Designing an antibody Fv against an ADF-H domain-containing protein

A surface of mixed charges poses an awkward chemical problem. Charged side chains give up contact with water when a binder covers them, and a partner that suits one may repel its neighbor. The site on this target, an ADF-H domain-containing protein, set aspartates and glutamates beside lysines and arginines, with histidines, leucines and a proline among them.

The target had this sequence: MALNVKVCEIDPDLKKKLKEFRFRKSHNNAAVIMKIDRAKQLVHLDEILEDINVDQLRESLPDHQPRFVVYSYKLDHDDGRISYPLCFIFITPPDCKPELQMMYAGTKLSLVKEADLTKVFEIRLLEELTEEWLHEKLGKR

The starting Fv had these variable domains: VH: QVQLVQSGAEVKKPGASVKVSCKAFGYTFTKRRIHWVRQAPGQGLEWVGWIQPNSGRTNYAQKFQGRVTMTRDTSISTAYMELSRLRSDDTAVYYCARALSTETIIEIWGQGTMVTVSS VL: DIQMTQSPSSVSASVGDRVTIACRASESIFDDLNWYQQRPGKAPQLLIYAADYLQSGVPSRFSGSGSGTDFTLTINSLQPEDFATYYCQQSYGRRGTFGGGTKLEIK

The two are predicted to dock like this:
């Protein structure tokens, strides 16, 4: 018998939304917030937010439950270039129930692969989610 | 201990406005959303909306769009709900309540404020 | 707009009975369903959040279940203090909508 970390299935509608989000034509700050339904062992869409800055994103996240976020961030580089990196952010607040933490941790890799993203970040305290922190993670001076 | 204390009962005529206050104690006011929920006599609970005290952002139930305004004064840890163009069917107990998080899960309730609208 | 339907609207029961209250959403809300208890003359109190997580201090005789559109609150072995009105509330998408309530009365 193989012992496995609990890995949730990905809601087909969420897969579709992630694909649409990744190939979106809009050039703005936007986020896909995702959560797990424990009973169905299913990661699904929580909310899509448009035209939000990092502070507004932080205010839209719970401080006692985990979340997965894909964030399209408008990054103004020092040389004048503008890019829209897609960031996968795993939020794991310390007060989460252990079984929920395990489900999120076990599902992270499959969800990152589904989203086809390489910029993957993890935070434990919501106050860490700042524009300065994000610039540091993205390599902006 | 965490506590929400609301202003006293109000009696208003149709067409008037009412502003209910909700003062927070025992926690960092700006870290949790404040919801407003009303209950007409003998009836169920009806969600009116929420305010995020840090930013002042609000979200109102569609039924109340254009008639409700939620504000706050962070210097005195107080939230306000103002309902305008009152009608007799706005007669209810109005509760403020603190969210468990930044979500709509409500954890702590105020004592309620009776608002009576009569001619 | 998500509508929440509770049934029954009232229940008569005796101390020691098992009671089940149902809540149905007009569309899937996944597990974003919360239960509240309101005793006469008092403000509501949170019992259960995220369908089946008991709030701190809530007795284990209360339990919740369900996901998607159909949810249940169960009270095992009713106590005198459990005679109250019970409300479900959806919290999907950062908006809150309550069910119509279920009044639990002494038989």
């Amino acid at each position: 018998m193989a012992l496995n970390v609990k890995v949730c299935e990905i809601d087909p509608d969420l897969k579709k939304k992630l694909k649409e989000f990744r190939f979106r034509k809009s050039h703005n700050n936007a986020a896909v917030i995702m959560k797990i339904d424990r009973a169905k062992q299913l990661v699904h869409l929580d909310e899509i937010l448009e035209d939000i800055n990092v502070d507004q994103l932080r205010e839209s996240l719970p401080d006692h439950q985990p979340r997965f976020v894909v964030y399209s961030y408008k990054l103004d580089h020092d040389d004048g270039r503008i890019s829209y990196p897609l960031c996968f952010i795993f939020i794991t607040p310390p007060d989460c129930k252990p079984e929920l933490q395990m489900m999120y941790a076990g599902t992270k890799l499959s969800l990152v692969k589904e989203a086809d993203l390489t910029k993957v970040f993890e935070i434990r305290l919501l106050e860490e989610l700042t524009e300065e922190w994000l610039h540091e993670k993205l390599g902006k001076r | 201990q965490v506590q929400l204390v609301q202003s006293g009962a109000e009696v208003k005529k149709p067409g008037a406005s009412v502003k209910v206050s909700c003062k927070a104690f025992g926690y960092t006011f700006t870290k949790r959303r404040i919801h407003w929920v009303r209950q007409a006599p003998g009836q169920g609970l009806e969600w009116v909306g929420w305010i995020q005290p840090n930013s002042g952002r609000t979200n109102y139930a569609q039924k109340f769009q254009g008639r409700v305004t939620m504000t706050r004064d962070t210097s005195i840890s107080t939230a306000y709900m103002e309902l305008s163009r009152l009608r007799s069917d706005d007669t209810a107990v109005y509760y403020c309540a603190r969210a468990l998080s930044t979500e709509t899960i409500i954890e702590i309730w105020g004592q309620g404020t009776m608002v009576t609208v009569s001619s | 707009d998500i509508q929440m339907t509770q049934s029954p609207s009232s229940v008569s029961a005796s101390v020691g009975d098992r009671v089940t209250i149902a809540c149905r959403a007009s569309e899937s809300i996944f597990d974003d369903l919360n239960w509240y208890q309101q005793r006469p003359g008092k403000a509501p109190q949170l019992l259960i959040y995220a369908a089946d997580y008991l709030q701190s201090g809530v007795p284990s005789r209360f339990s919740g279940s369900g996901s998607g559109t159909d949810f249940t609150l169960t009270i095992n072995s009713l106590q005198p203090e459990d005679f109250a009105t019970y409300y479900c509330q959806q919290s999907y998408g950062r908006r809150g909508t309550f069910g119509g309530g279920t009044k639990l009365e002494i038989k």

Every structure and outcome described here was computed by a predictive model, and none was measured in an experiment. Numbering runs sequentially along each chain, without an antibody numbering scheme. Binder residues carry the label VH or VL, and unlabelled residues belong to the target. Each mutant was made from, and compared with, the working design, meaning the best design up to that point.

1. VL p.Tyr92Arg, in CDR-L3, was predicted to be beneficial. The tyrosine had formed a hydrogen bond to the backbone of the target's Leu45, and arginine kept that bond while adding one to His44. Its long side chain, with several hydrogen-bond donors, probably suited the task of reaching both partners. Contacts also shifted elsewhere: VH Ser101 lost a hydrogen bond to Asp63, and VH Glu103 left Pro62 and came close to the similarly charged Asp46. Despite these apparent costs, the mutant became the working design.

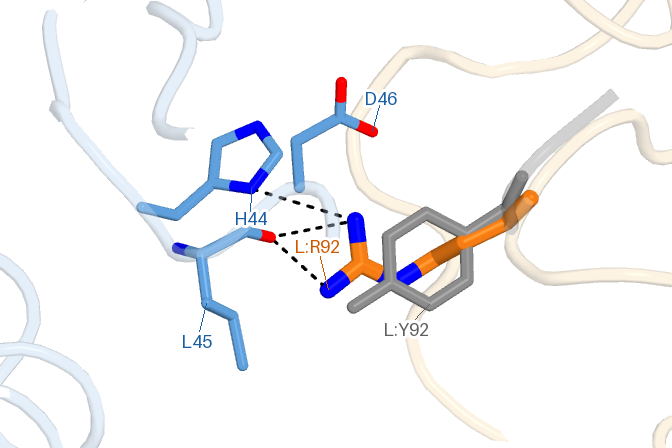
VL p.Tyr92Arg, with the old side chain in gray, the new one in orange, and the target's His44, Leu45 and Asp46 in blue. Throughout, dashed lines are the polar contacts of just the one model drawn; the description keeps to bonds found in a majority of the models.

2. With VH p.Leu100Lys, in CDR-H3, the modelled interface improved. Leucine had rested against the target's His64, whereas lysine only grazed His64 and Asp63. In another loop, VH Arg57 gained a salt bridge to Glu59. A positive charge may have suited this acidic stretch of the target, although the lysine's own faint contacts did little to explain the gain. The mutation was carried forward.

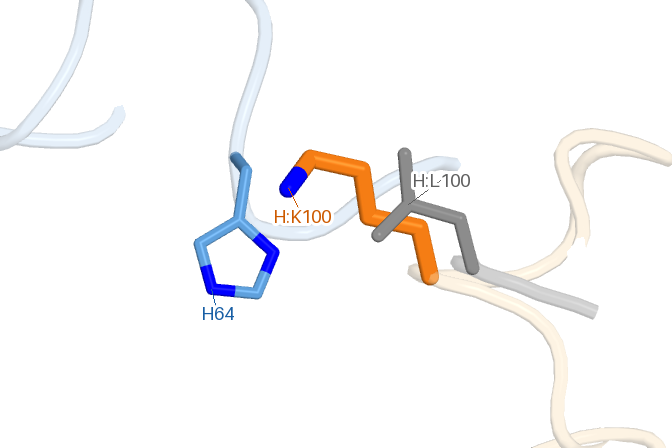
VH p.Leu100Lys beside the target's His64.

3. VL p.Tyr53Lys, in CDR-L2, came out far behind in the prediction. The tyrosine had lain against the target's Arg38 and Lys97, and with lysine in its place the binder could no longer be positioned reliably. An aromatic ring can lie along basic side chains and interact favorably with their charge. Replacing it with another cation plausibly exchanged that attraction for repulsion. Tyrosine was retained.

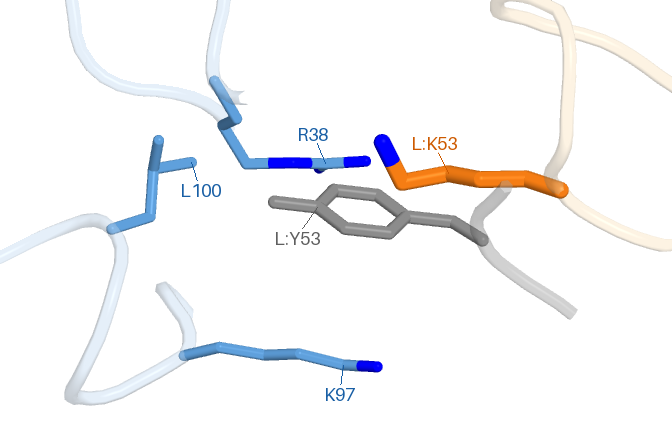
VL p.Tyr53Lys with the target's Arg38, Lys97 and Leu100.

4. The framework mutation VL p.Tyr49Leu made predicted affinity fall sharply. Tyrosine had only brushed the target's Gln65 and Lys97, and leucine made no consistent contact. So small a change in contacts did not account for so large a loss. The ring may have supported the neighboring binding loops, a role that target contacts alone would not reveal. The mutant was set aside.

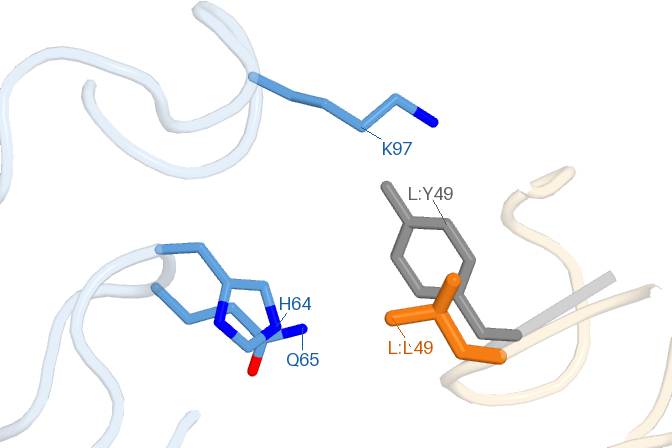
VL p.Tyr49Leu with the target's His64, Gln65 and Lys97.

5. VH p.Gln52Thr, in CDR-H2, was predicted to be neutral. Threonine sat against the target's Glu59 as glutamine had, although the salt bridge from VH Arg57 to that glutamate disappeared. The position apparently tolerated a shorter, uncharged polar side chain. With no clear advantage to the change, the working design kept glutamine.

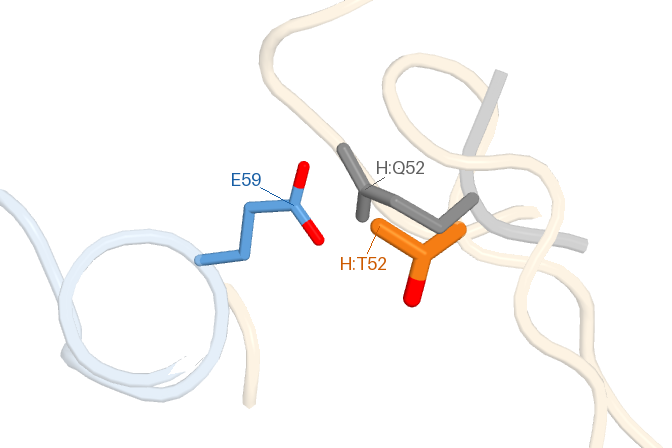
VH p.Gln52Thr next to the target's Glu59.

6. VH p.Thr102Ser and VH p.Glu103Tyr in CDR-H3 were combined with VL p.Asp31Tyr in CDR-L1, and the modelled interface deteriorated severely. The threonine had fitted against Glu59, Ser60 and Leu61 and hydrogen-bonded to the Leu61 backbone. The glutamate had formed a salt bridge with Arg67, while the aspartate had lain against the similarly charged Asp37. No dependable binding arrangement emerged for the mutant, so its new contacts were unknown. Losing the CDR-H3 interactions may have outweighed any relief of repulsion, but the effects could not be separated. None of these mutations was kept.

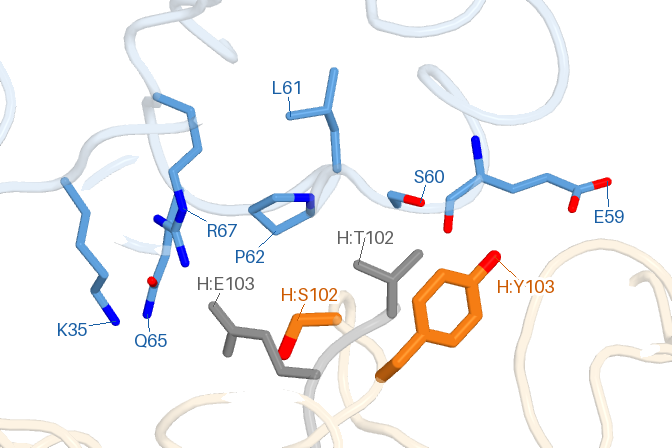
VH p.Glu103Tyr and VH p.Thr102Ser, with the mutant laid onto the earlier design's pose, among target residues including Glu59, Ser60, Leu61 and Arg67.

7. VH p.Gln52Arg, in CDR-H2, was predicted to be strongly deleterious. Glutamine had contacted the target's Glu59, so arginine might have seemed a natural salt-bridge partner, yet the prediction settled on no trustworthy complex. Since the smaller threonine had been tolerated, the likeliest inference was that arginine was too large here, or that its charge sat badly near VH Arg57. Glutamine stayed.

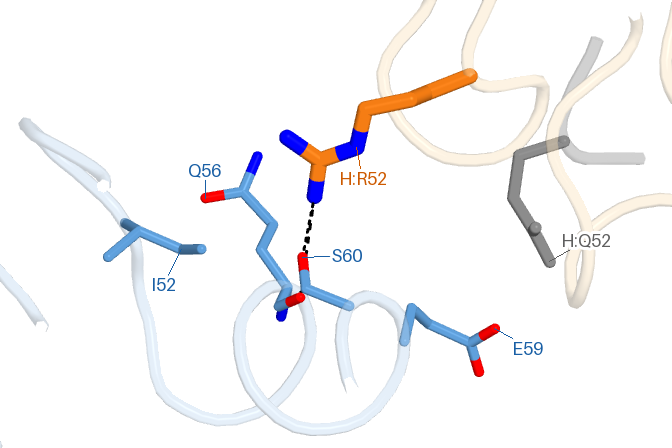
VH p.Gln52Arg with the target's Ile52, Gln56, Glu59 and Ser60.

8. With VL p.Asp52Asn, in CDR-L2, predicted affinity rose. A salt bridge to the target's Arg38 became a hydrogen bond to the same residue. Asparagine has nearly the shape of aspartate but costs less to remove from water, and it may also have eased the concentration of negative charge around VL Asp31 and the target's Asp37. A charged pair was thus not automatically the better contact. This mutant became the working design.

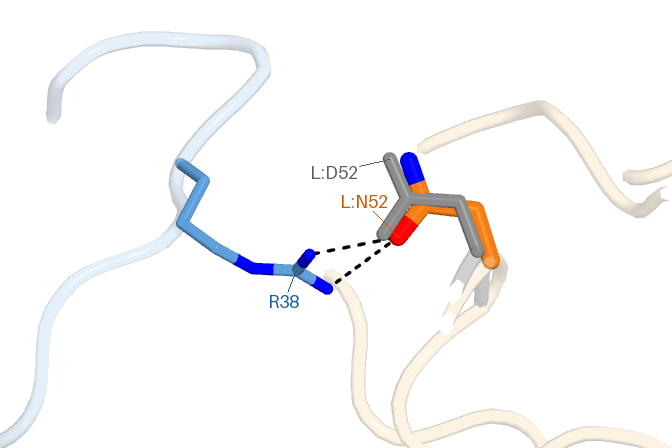
VL p.Asp52Asn beside the target's Arg38.

9. VH p.Asn54Lys, in CDR-H2, came out about level in the prediction. Asparagine had hydrogen-bonded to the target's Glu59, whereas lysine lay near the positively charged Arg58. Both changes looked unfavorable, so the contacts did not explain the even result, though general attraction to the acidic surroundings may have compensated. The working design was left unchanged.

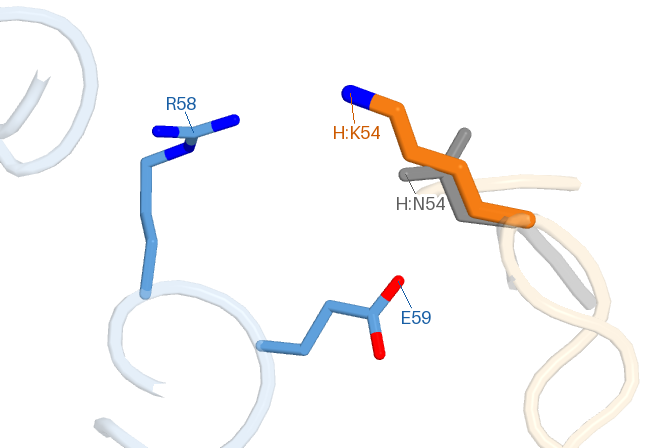
VH p.Asn54Lys with the target's Arg58 and Glu59.

10. VH p.Lys100Ile and VH p.Thr102Tyr in CDR-H3, together with VL p.Phe30Leu in CDR-L1, were predicted to be deleterious. Isoleucine leaned on His64, as lysine had by this stage. Tyrosine merely skimmed Glu59, Ser60 and Leu61, giving up the threonine's close fit and backbone hydrogen bond. Leucine kept the phenylalanine's contact with His44 but exchanged Asp37 and Leu42 for Lys35. Nearby, VL Asp31 gained a salt bridge to Lys35 and escaped Asp37, VL Arg92 paired with Asp46, and VL Ser67 lost its hydrogen bond to Asp37. The new charge pairs apparently failed to repay the poorer fit, though no single mutation could be blamed. The combination was dropped.

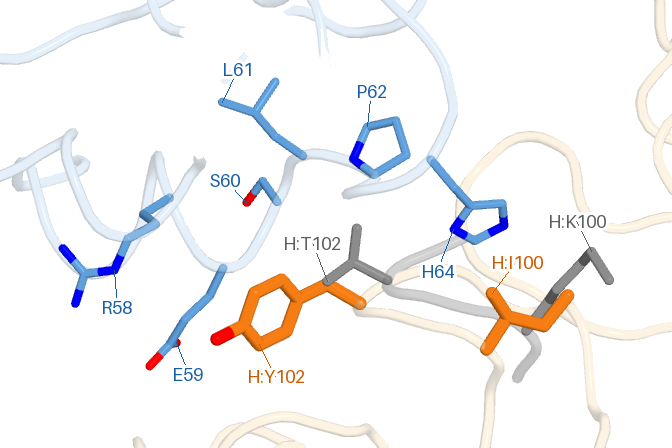
VH p.Thr102Tyr and VH p.Lys100Ile along the target's Arg58 to Pro62 and His64.

11. VH p.Asn54Leu, in CDR-H2, lowered predicted affinity. The hydrogen bond to Glu59 vanished, leucine found no lasting partner, and VH Thr102 lost contact with Ser60. Because lysine had surrendered the same hydrogen bond without a clear penalty, that loss alone was an incomplete explanation. More probably, a hydrophobic side chain was poorly suited to these polar surroundings. The mutation was not adopted.

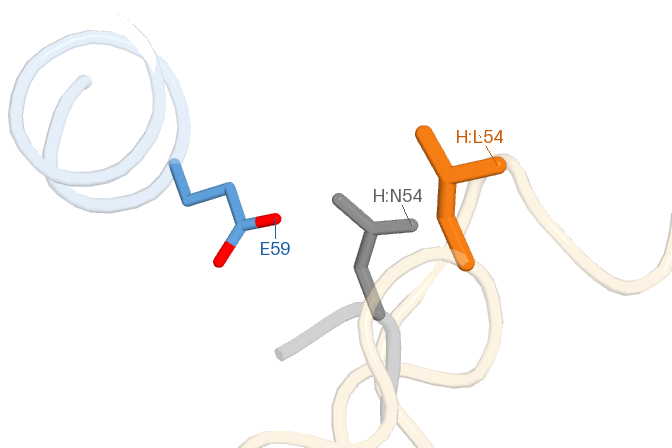
VH p.Asn54Leu with the target's Glu59.

12. VL p.Arg94Ser, in CDR-L3, left predicted affinity essentially unchanged. Arginine's salt bridge to the target's Glu47 gave way to a hydrogen bond from serine. The carboxylate therefore still had a polar partner, which suggested that a full positive charge was dispensable in this design. Arginine nevertheless remained, since serine offered no clear gain.

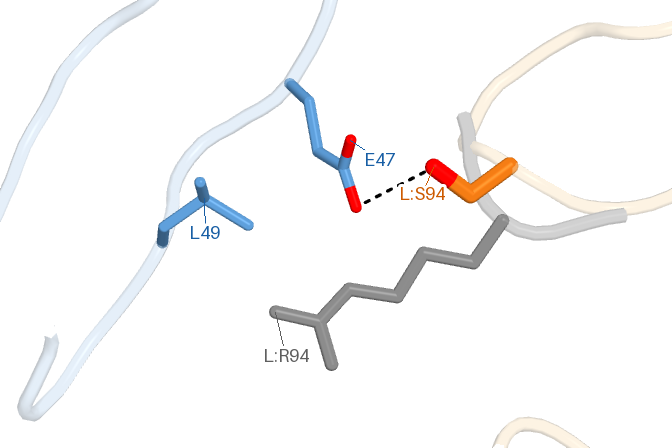
VL p.Arg94Ser with the target's Glu47 and Leu49.

13. A mutant combining VH p.Asn54Lys in CDR-H2, VH p.Ile106Leu in CDR-H3 and VL p.Tyr53Trp in CDR-L2 came out ahead in the prediction. Tryptophan preserved the tyrosine's contacts with Arg38 and Lys97 and also reached Leu100 of the target. Lysine made only glancing contact with Glu59 in place of asparagine's hydrogen bond, and neither side chain at VH position 106 engaged the target consistently. VH Thr102 lost its contact with Glu59. The larger aromatic surface was a plausible source of the gain, especially as the lysine had been neutral alone, but tryptophan was never tested separately. All three mutations entered the working design.

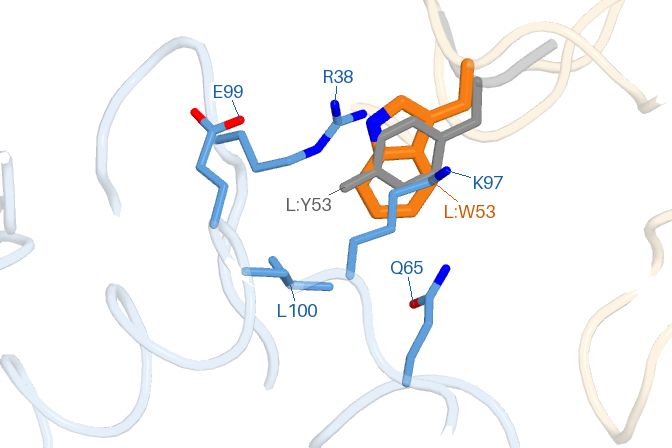
VL p.Tyr53Trp among the target's Arg38, Gln65, Lys97, Glu99 and Leu100.

14. When VH p.Lys100Asn, VH p.Thr102Arg and VH p.Glu103Trp were made together in CDR-H3, the modelled interface deteriorated greatly. Asparagine kept little of the lysine's contact with His64. Arginine stayed against Ser60 and Leu61, adding salt bridges to Asp46 and Glu47 and a hydrogen bond to the Ser60 backbone. Tryptophan lay against Asp46, Pro62 and Arg67, but the glutamate's salt bridges to Lys35 and Arg67 were gone. In addition, VH Gln52 and VH Ser55 lost hold of Glu59, and VL Arg94 lost its bridge to Asp46. The bulkier residues seemed to have won their contacts at the expense of the existing network, although their individual effects were unresolved. The mutant was discarded.

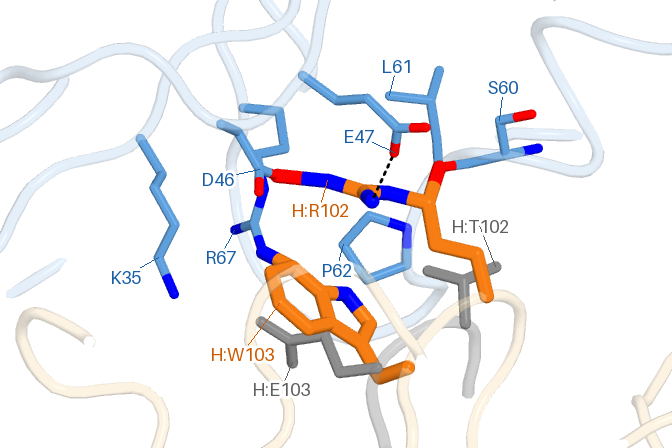
VH p.Thr102Arg and VH p.Glu103Trp among target residues including Lys35, Asp46, Glu47, Ser60 and Arg67.

15. With VL p.Arg94Leu, in CDR-L3, predicted affinity fell steeply. In this working design, arginine had formed salt bridges to Asp46 and Glu47 and hydrogen-bonded to the Ser60 backbone, despite lying near the positive Arg67. Leucine simply rested against Glu47. Serine had been tolerated, albeit in an earlier design, so the probable difficulty was covering a carboxylate with a side chain that could offer it no hydrogen bond. Arginine was kept.

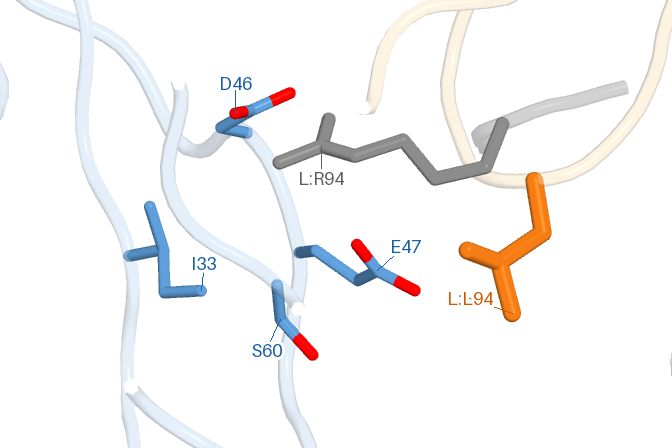
VL p.Arg94Leu with the target's Ile33, Asp46, Glu47 and Ser60.

The best design overall was mutant 13, which carried VH p.Asn54Lys, VH p.Leu100Lys, VH p.Ile106Leu, VL p.Asp52Asn, VL p.Tyr53Trp and VL p.Tyr92Arg. It came out far ahead of the starting Fv in the prediction, and its interface was modelled with confidence.

Its sequence was: VH: QVQLVQSGAEVKKPGASVKVSCKAFGYTFTKRRIHWVRQAPGQGLEWVGWIQPKSGRTNYAQKFQGRVTMTRDTSISTAYMELSRLRSDDTAVYYCARAKSTETILEIWGQGTMVTVSS VL: DIQMTQSPSSVSASVGDRVTIACRASESIFDDLNWYQQRPGKAPQLLIYAANWLQSGVPSRFSGSGSGTDFTLTINSLQPEDFATYYCQQSRGRRGTFGGGTKLEIK

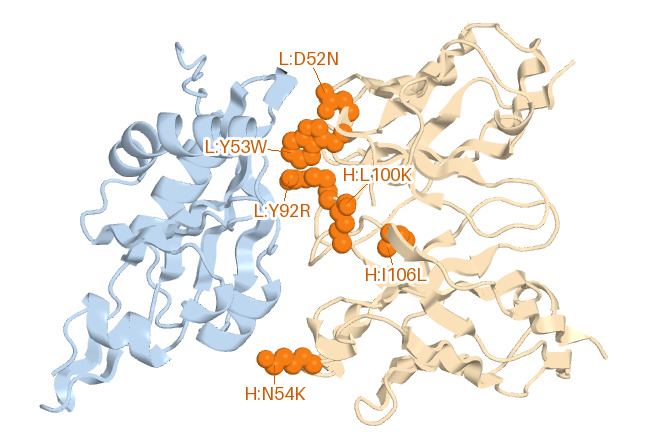
The whole final complex, with the target in pale blue, the binder in pale orange, and the side chains that differ from the start as orange spheres.

Along the target's strand from His44 to Glu47, the predictions favored hydrogen-bond donors: arginine at VL 92, and arginine or serine at VL 94. Beside the basic Arg38 and Lys97, they favored an aromatic ring at VL 53, with a neutral amide at VL 52 and the framework tyrosine at VL 49 left in place. VL Phe30 covered Leu42 and His44 in the best design, although it was never varied alone.

On the VH side, CDR-H3 carried the modelled interface with the target's Ser60 to Arg67. Lysine was preferred to leucine at VH 100, VH Ser101 bonded to Asp63, the compact VH Thr102 fitted against Ser60 and Leu61, and VH Glu103 paired with Lys35 and Arg67. Every combination that altered VH Thr102, with or without VH Glu103, came out behind. Around Glu59, which VH Ser55 and VH Arg57 held, the predictions favored a modest, uncharged polar residue at VH 52 and a polar or positively charged one at VH 54.

The choices to avoid, on these predictions, were leucine facing the carboxylates from VH 54 or VL 94, lysine facing the basic patch from VL 53, arginine at VH 52, and probably bulky replacements in the middle of CDR-H3.